The target was an Actinomycetes protein with a PIN domain, annotated as a predicted nucleic-acid-binding protein; the sequence used may be just one domain of it. Its site was a mostly helical surface, with hydrophobic side chains interspersed among polar and charged ones.

Target sequence: MRQEEFNQLIGYRLKEVQSLLRSRMEEVLRPLGITVAQYVCLEILKSTPGASNAELARQAFVTRQTMNMLLRGLQERSLIERAEQAPEVARYRPCSQ

The starting design, a 72-residue minibinder: MTREEWLKAQFSKSDIKRLKRDAEENLFWLVLIILATSDDDDDDDDEEDRKELEELQKEVFIVIDELDKVLE

Folding the sequences together gives this model.
């Protein structure tokens, strides 16, 4: 990477790149009918089955309220399911597919 | 002038920490996009796009590495 490219990436492009990457991810996910936040949840659950709302919200950088709404939407679409254990804290896992 | 010297001349320590967080967030998104497109096996345009993302990933990693040198 050339020095000029390095300087530009540091100076102003990190935020610009972040915005472009988010838009690109939304475009990739549109045919699947899920949001970026929902996809992040699914990827975290693949690596950490049985995660709670609080754990997912922390890893996905959203509030617990936002995560609860996302989980409800995923559950309604049969993409995740609540673990059969009946603990004090709800836990989730991806549906097999 | 080295990249480390340039960074120290342009930015405070708190700015460097902020830039590192921003670069790490970009790396997070890049990894997710590359993963989301990695199982697509039938589109040449996707392959070229993924190569561009992988190159950007290398560039962001270089940025993180240089920022870490300043923070040492």
């Amino acid at each position: 990477m050339r020095q000029e490219e390095f300087n530009q990436l540091i100076g102003y492009r990190l935020k610009e790149v972040q915005s472009l990457l988010r838009s690109r991810m939304e475009e990739v996910l549109r045919p699947l009918g899920i949001t970026v936040a929902q996809y992040v949840c699914l990827e975290i659950l693949k690596s950490t089955p049985g995660a709670s709302n609080a754990e997912l919200a922390r890893q996905a950088f959203v509030t617990r309220q936002t995560m609860n709404m996302l989980l409800r939407g995923l559950q309604e679409r049969s993409l995740i399911e609540r673990a059969e254990q009946a603990p004090e804290v709800a836990r989730y896992r991806p549906c097999s597919q | 002038m080295t990249r480390e010297e340039w960074l120290k001349a342009q930015f405070s320590k708190s700015d460097i920490k902020r830039l590192k967080r921003d670069a790490e967030e970009n790396l997070f998104w890049l990894v997710l996009i590359i993963l989301a497109t990695s199982d697509d096996d039938d589109d040449d345009d996707d392959e070229e796009d993924r190569k561009e993302l992988e190159e950007l990933q290398k560039e962001v990693f270089i940025v993180i590495d240089e920022l870490d040198k300043v923070l040492e």

All structures and binding outcomes here were computed, and none has been checked by experiment. Each variant was built on and compared with the reference, meaning the best design so far.

The first variant combined R3L, E25L and L35M. Binder R3 had hydrogen-bonded to the backbone of target M1 and rested on target F6, E25 had hydrogen-bonded to target Q18, and L35 had no steady partner. These replacements yielded a looser predicted binder. It could not be placed reliably on the target, so no contacts explained the loss.

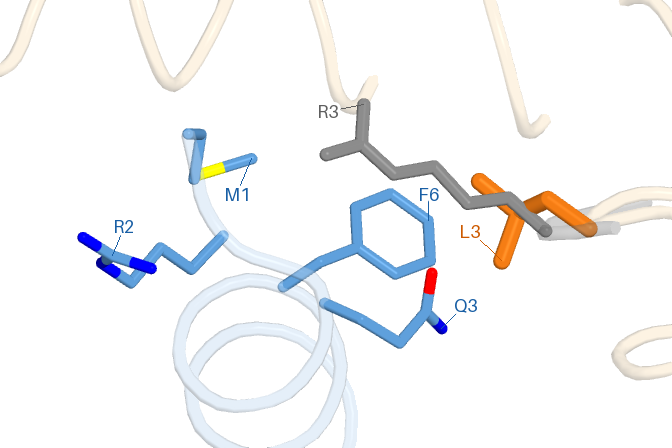
R3L overlaid on the earlier pose near target M1, Q3 and F6, with the old side chain gray, the new one orange and target residues blue. These views use one predicted model apiece and draw its polar contacts as dashes; a bond that most other predictions lack is treated as absent in the text.

Next came R3Q and A36Y, changing the same arginine and an alanine that lay against target M25 and Y39. In the prediction, the pair seemed to hurt binding. The pose was again uncertain, leaving open whether the missing arginine or the bulky tyrosine was responsible.

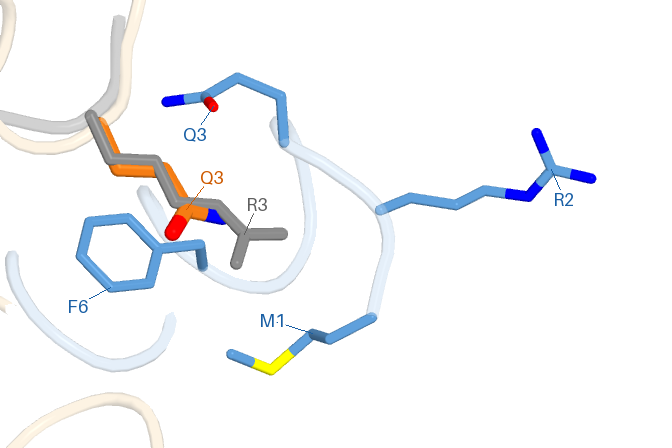
R3Q overlaid on the earlier pose, beside target M1, R2, Q3 and F6.

F11Y, L35K and A36L changed a binder loop residue touching target I10, the unpartnered leucine and that same alanine. Together they seemed to enhance predicted affinity, and the variant became the reference. Y11 stayed on target I10, K35 formed a salt bridge with target E43, and L36 reached target V28 and L29 as well as M25 and Y39. Fuller hydrophobic packing and the new charge pair may both have helped.

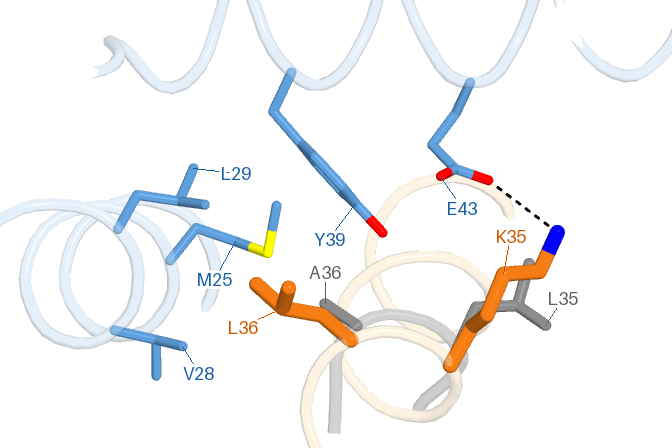
A36L and L35K with target M25, V28, L29, Y39 and E43.

R3D, L7V and L19W followed. Binder R3 now also hydrogen-bonded to target Q3, L7 covered target F6 and I10, and L19 touched target I10. My read of the prediction: probably a loss in affinity. D3 touched only target R2, V7 had no steady contact, and W19 just grazed target L14. The shorter side chains on the binder's first helix likely left the target's F6 and I10 patch poorly covered.

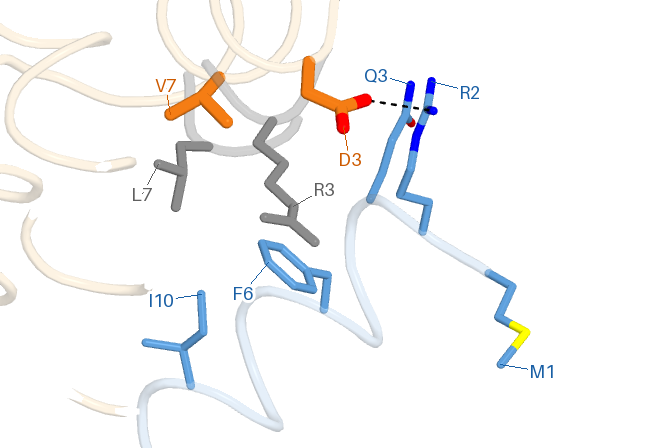
R3D and L7V near target R2, F6 and I10.

L7M, L19R and E25V replaced those two leucines and the glutamate lying against target Q18 and F61. The result was a predicted binder about equivalent to the reference, which was kept. M7 preserved the leucine's contacts, R19 hydrogen-bonded to the backbone of target I10 and G11, and V25 kept the packing without the hydrogen bond. Gains and losses may have cancelled.

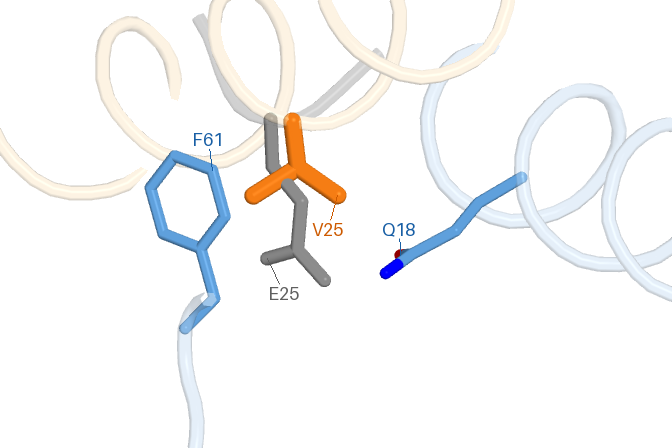
E25V beside target Q18 and F61.

F28Y and I33V altered the binder's second helix, where F28 sat against target V40, I44 and F61, and I33 against target R24 and M25. At a glance, they seemed to hurt modelled binding. Y28 lost target I44, while V33 traded target R24 for L21. An added hydroxyl may have suited the hydrophobic patch poorly, or valine may have been too short.

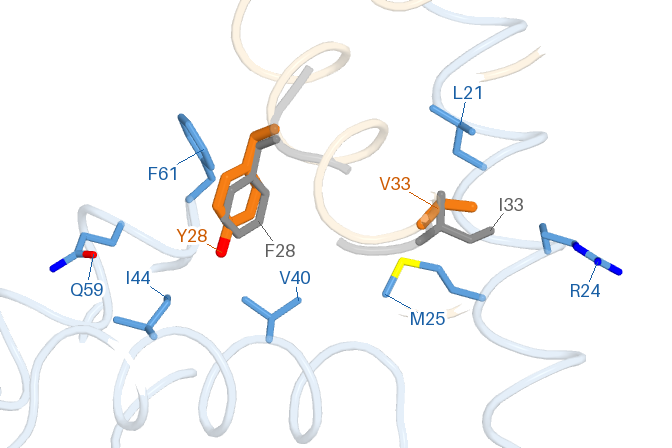
F28Y and I33V among target L21, R24, M25, V40, I44 and F61.

Another variant carried L19W, E25L and L32F. The old residues had touched target I10, target Q18 and F61, and target V40 and E43, respectively. The trio seemed to diminish computed affinity. W19 gained a backbone hydrogen bond to target I10 and F32 reached target Y39, but L25 lost target Q18, and binder L7 and Y11 came off target I10. The larger rings perhaps disturbed packing elsewhere.

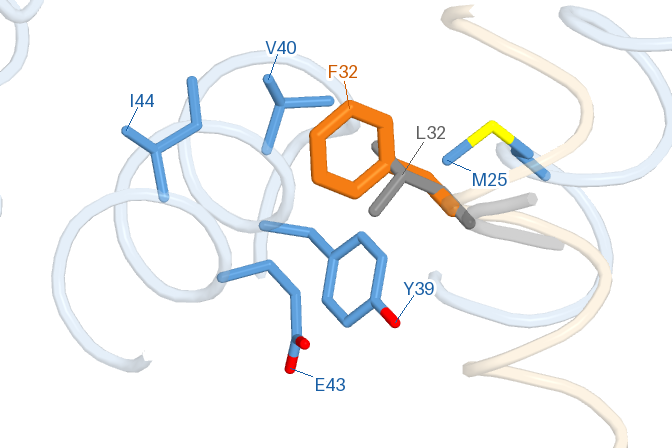
L32F with target M25, Y39, V40, E43 and I44.

L19M, F28L and I33R changed the binder's contacts with target I10, with target V40, I44 and F61, and with target R24 and M25. The prediction pointed to a probable large loss in affinity. No dependable pose emerged. Putting a charge into the binder's hydrophobic face was a plausible cause, as was removing the ring at position 28.

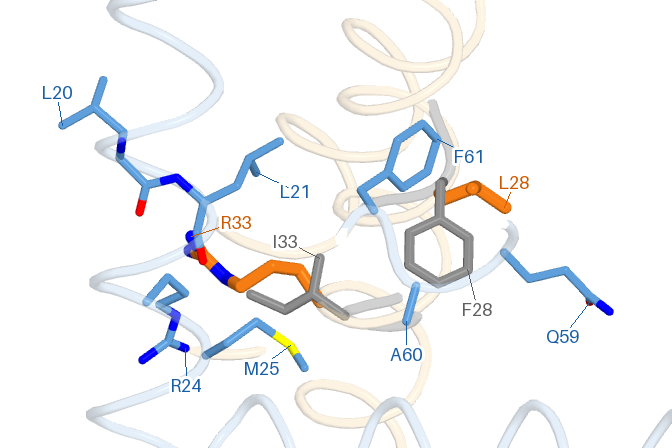
F28L and I33R overlaid on the earlier pose, near target L21, R24, M25 and F61.

Then came R21Y, W29L and I33L. Binder R21 had only brushed target F61, W29 had spread across target L21, R22, M25, V36 and V40, and I33 had met target R24 and M25. These replacements yielded a far tighter predicted binder, which became the reference.

Y21 settled against target F61, binder L29 kept target L21, R22 and M25, and L33 retained the isoleucine's partners. Nearby, binder E24 reached target F61 and E25 formed a salt bridge with target R22. The tyrosine offered ring-to-ring packing, and removing the bulky tryptophan may have let the helix sit better, though no single replacement could claim the gain.

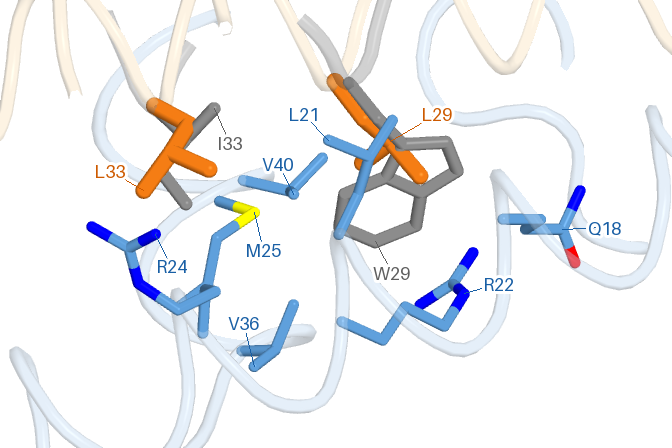
W29L and I33L with target L21, R22, R24, M25, V36 and V40.

A23G, K35R and T37S replaced an alanine on target L14, the lysine paired with target E43 and a threonine skimming target V28. On a quick look, they seemed to hurt predicted binding badly. R35 kept the salt bridge, but G23 hardly reached target L14, S37 had no steady partner, and binder D22 lost its salt bridge to target K15. Glycine removes packing surface and tends to destabilize helices, making it a likely suspect.

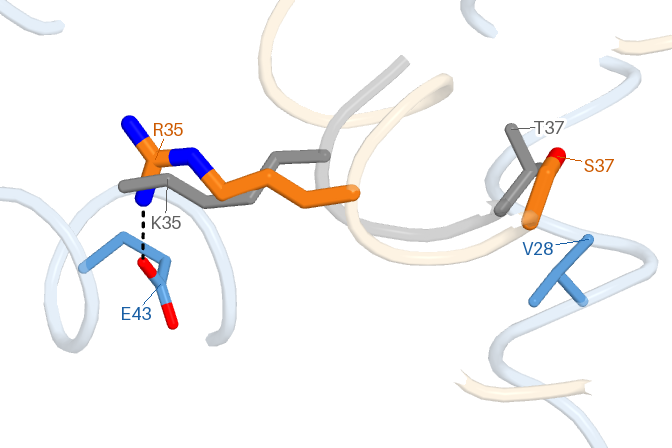
K35R and T37S near target V28 and E43.

K35R appeared again with V63A and E66L. In the binder's third helix, V63 had touched target F6, L9 and I10, and E66 target F6. The set seemed to leave predicted affinity intact, and the reference stayed. R35 still paired with target E43, while A63 and L66 made little or no contact. Either that packing mattered little, or a new salt bridge from binder E59 to target R13 compensated.

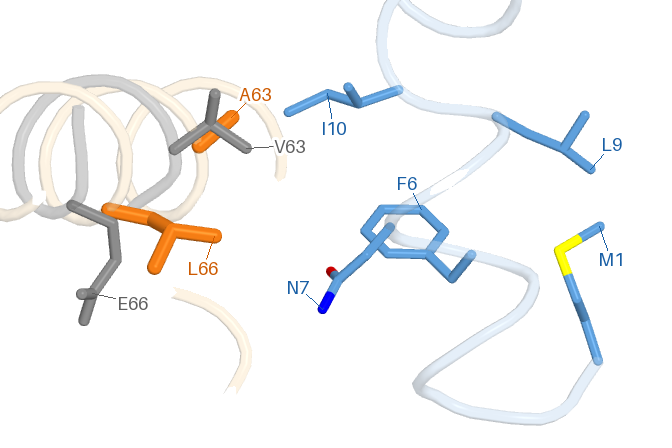
V63A and E66L near target F6, L9 and I10.

L7Y, E24L and N26S came next. Binder L7 had covered target F6 and I10, and E24 target F61, while N26 had hydrogen-bonded to the backbone of target L14 and nestled against target V17 and Q18. My reading of the model: probably a large loss in affinity. L24 kept its partner, but S26 lost the hydrogen bond and made only glancing contacts, and binder Y7 and R3 both left target F6. Serine was likely too short to stand in for asparagine, and uncovering target F6 may have added to the cost.

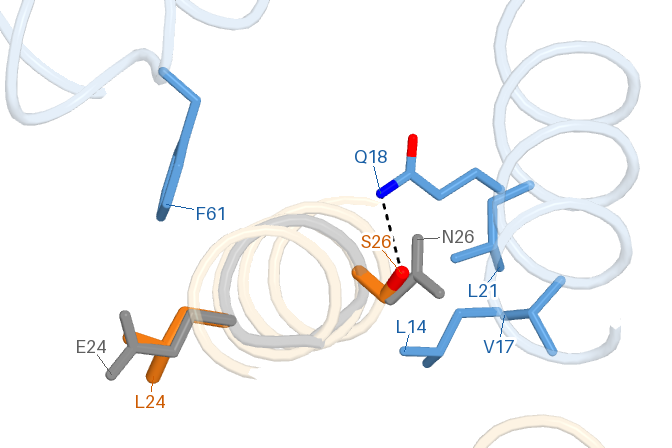
N26S and E24L with target L14, V17, Q18, L21 and F61.

E25Q and L29W neutralized the glutamate paired with target R22 and restored tryptophan where leucine touched target L21, R22 and M25. They gave a binder expected to hold the target more loosely. Q25 kept the hydrogen bond to target Q18 but lost the salt bridge, and W29 exchanged target M25 for V36. This suggested that the charge, the smaller leucine or both had been useful.

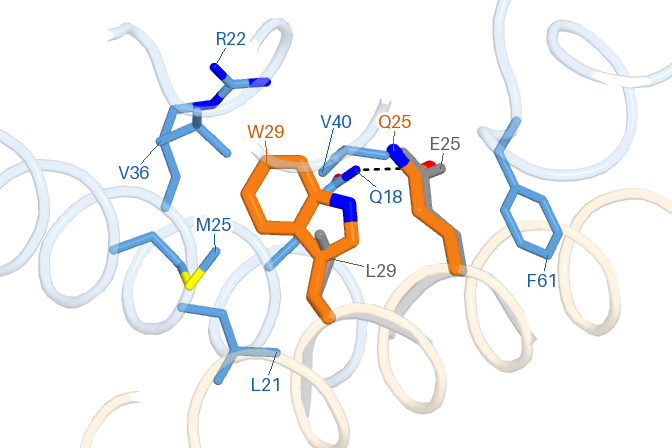
L29W and E25Q among target Q18, L21, R22, M25 and V36.

R3M, L7I and E66G changed three binder residues that all touched target F6. They seemed to diminish modelled affinity. M3 only grazed that ring and lost the arginine's hydrogen bonds, while I7 and G66 had no steady contacts. Withdrawing so much cover from one aromatic side chain probably contributed.

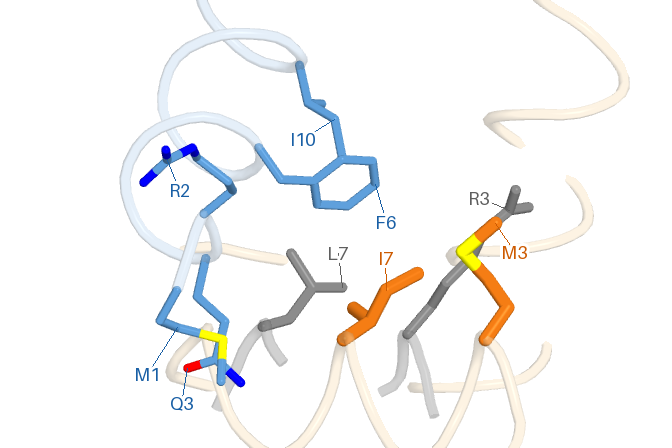
R3M and L7I near target M1, Q3, F6 and I10.

L19F and D49E enlarged the leucine on target I10 and lengthened an aspartate paired with target R24. Here the prediction read as a probable gain in affinity, and the variant became the reference. F19 spanned target I10, G11 and L14, while E49 kept the salt bridge and also lay against target R24. Binder N26 gained a hydrogen bond to target Q18. The flat ring may have fitted the space beside the target's glycine, though the longer acid could also have helped.

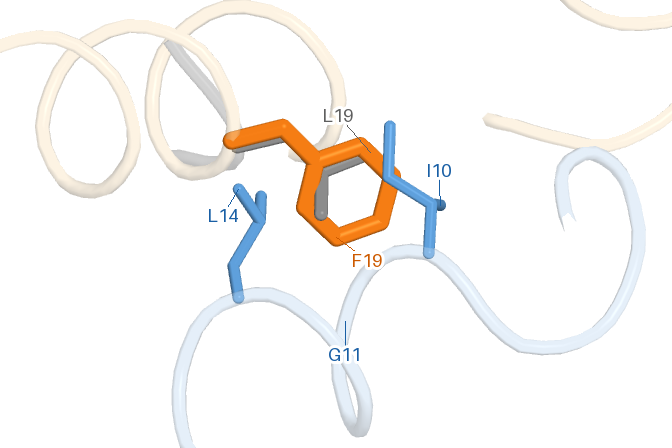
L19F with target I10, G11 and L14.

D22Y, E25N and L33F replaced the binder acids paired with target K15 and R22, plus the leucine on target R24 and M25. They yielded a far looser predicted binder. Y22 still touched target K15 and N25 target F61, but both salt bridges vanished, as did hydrogen bonds to target Q18. F33 added target L21, while binder F19 slipped off target G11 and L14. Extra aromatic bulk apparently could not make up for the lost polar pairing.

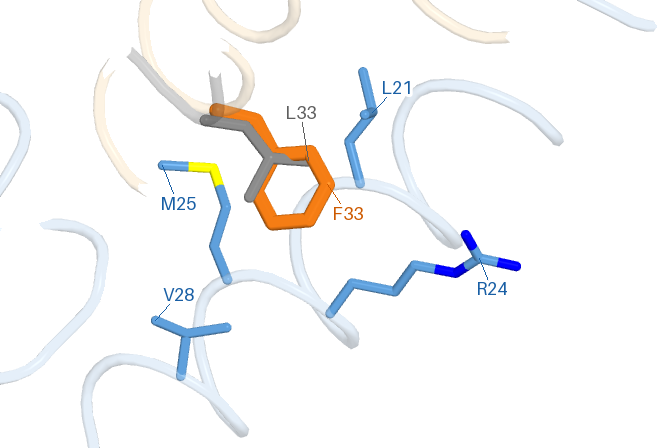
L33F among target L21, R24, M25 and V28.

The best design overall was the variant that introduced L19F and D49E, carrying forward F11Y, R21Y, W29L, I33L, L35K and A36L. It had a confidently modelled interface and was predicted to bind far better than the starting design.

Its sequence: MTREEWLKAQYSKSDIKRFKYDAEENLFLLVLLIKLTSDDDDDDDDEEERKELEELQKEVFIVIDELDKVLE

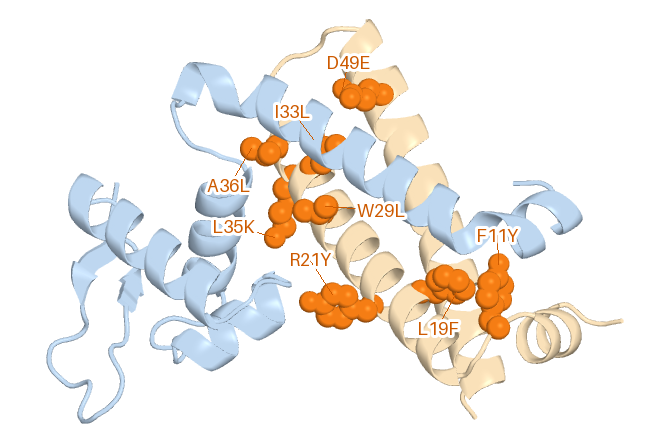
The final complex, with the target pale blue, the binder pale orange and side chains that differ from the start as orange spheres.

For this target, the predictions favored an interface carried by the binder's second helix, although replacements came in groups and individual preferences remain inferences. Aromatic rings suited binder position 19, beside target G11, and positions 21 and 28, around target F61. Leucines suited binder positions 29, 32, 33 and 36, across the hydrophobic surface around target M25 and Y39.

The favored polar residues were binder N26, reaching the target backbone, and acids at 22, 25 and 49, facing target K15, R22 and R24. Either lysine or arginine seemed acceptable at binder position 35. At the edge of the site, binder R3 and Y11 covered target F6 and I10.

The predictions disfavored variants that replaced binder R3 or F28, shortened N26, put glycine at 23, placed tryptophan at 19 or 29, or broke the salt bridges to target K15 and R22. Overall, they favored hydrophobic side chains sized to their patch, bordered by charges complementary to the target's.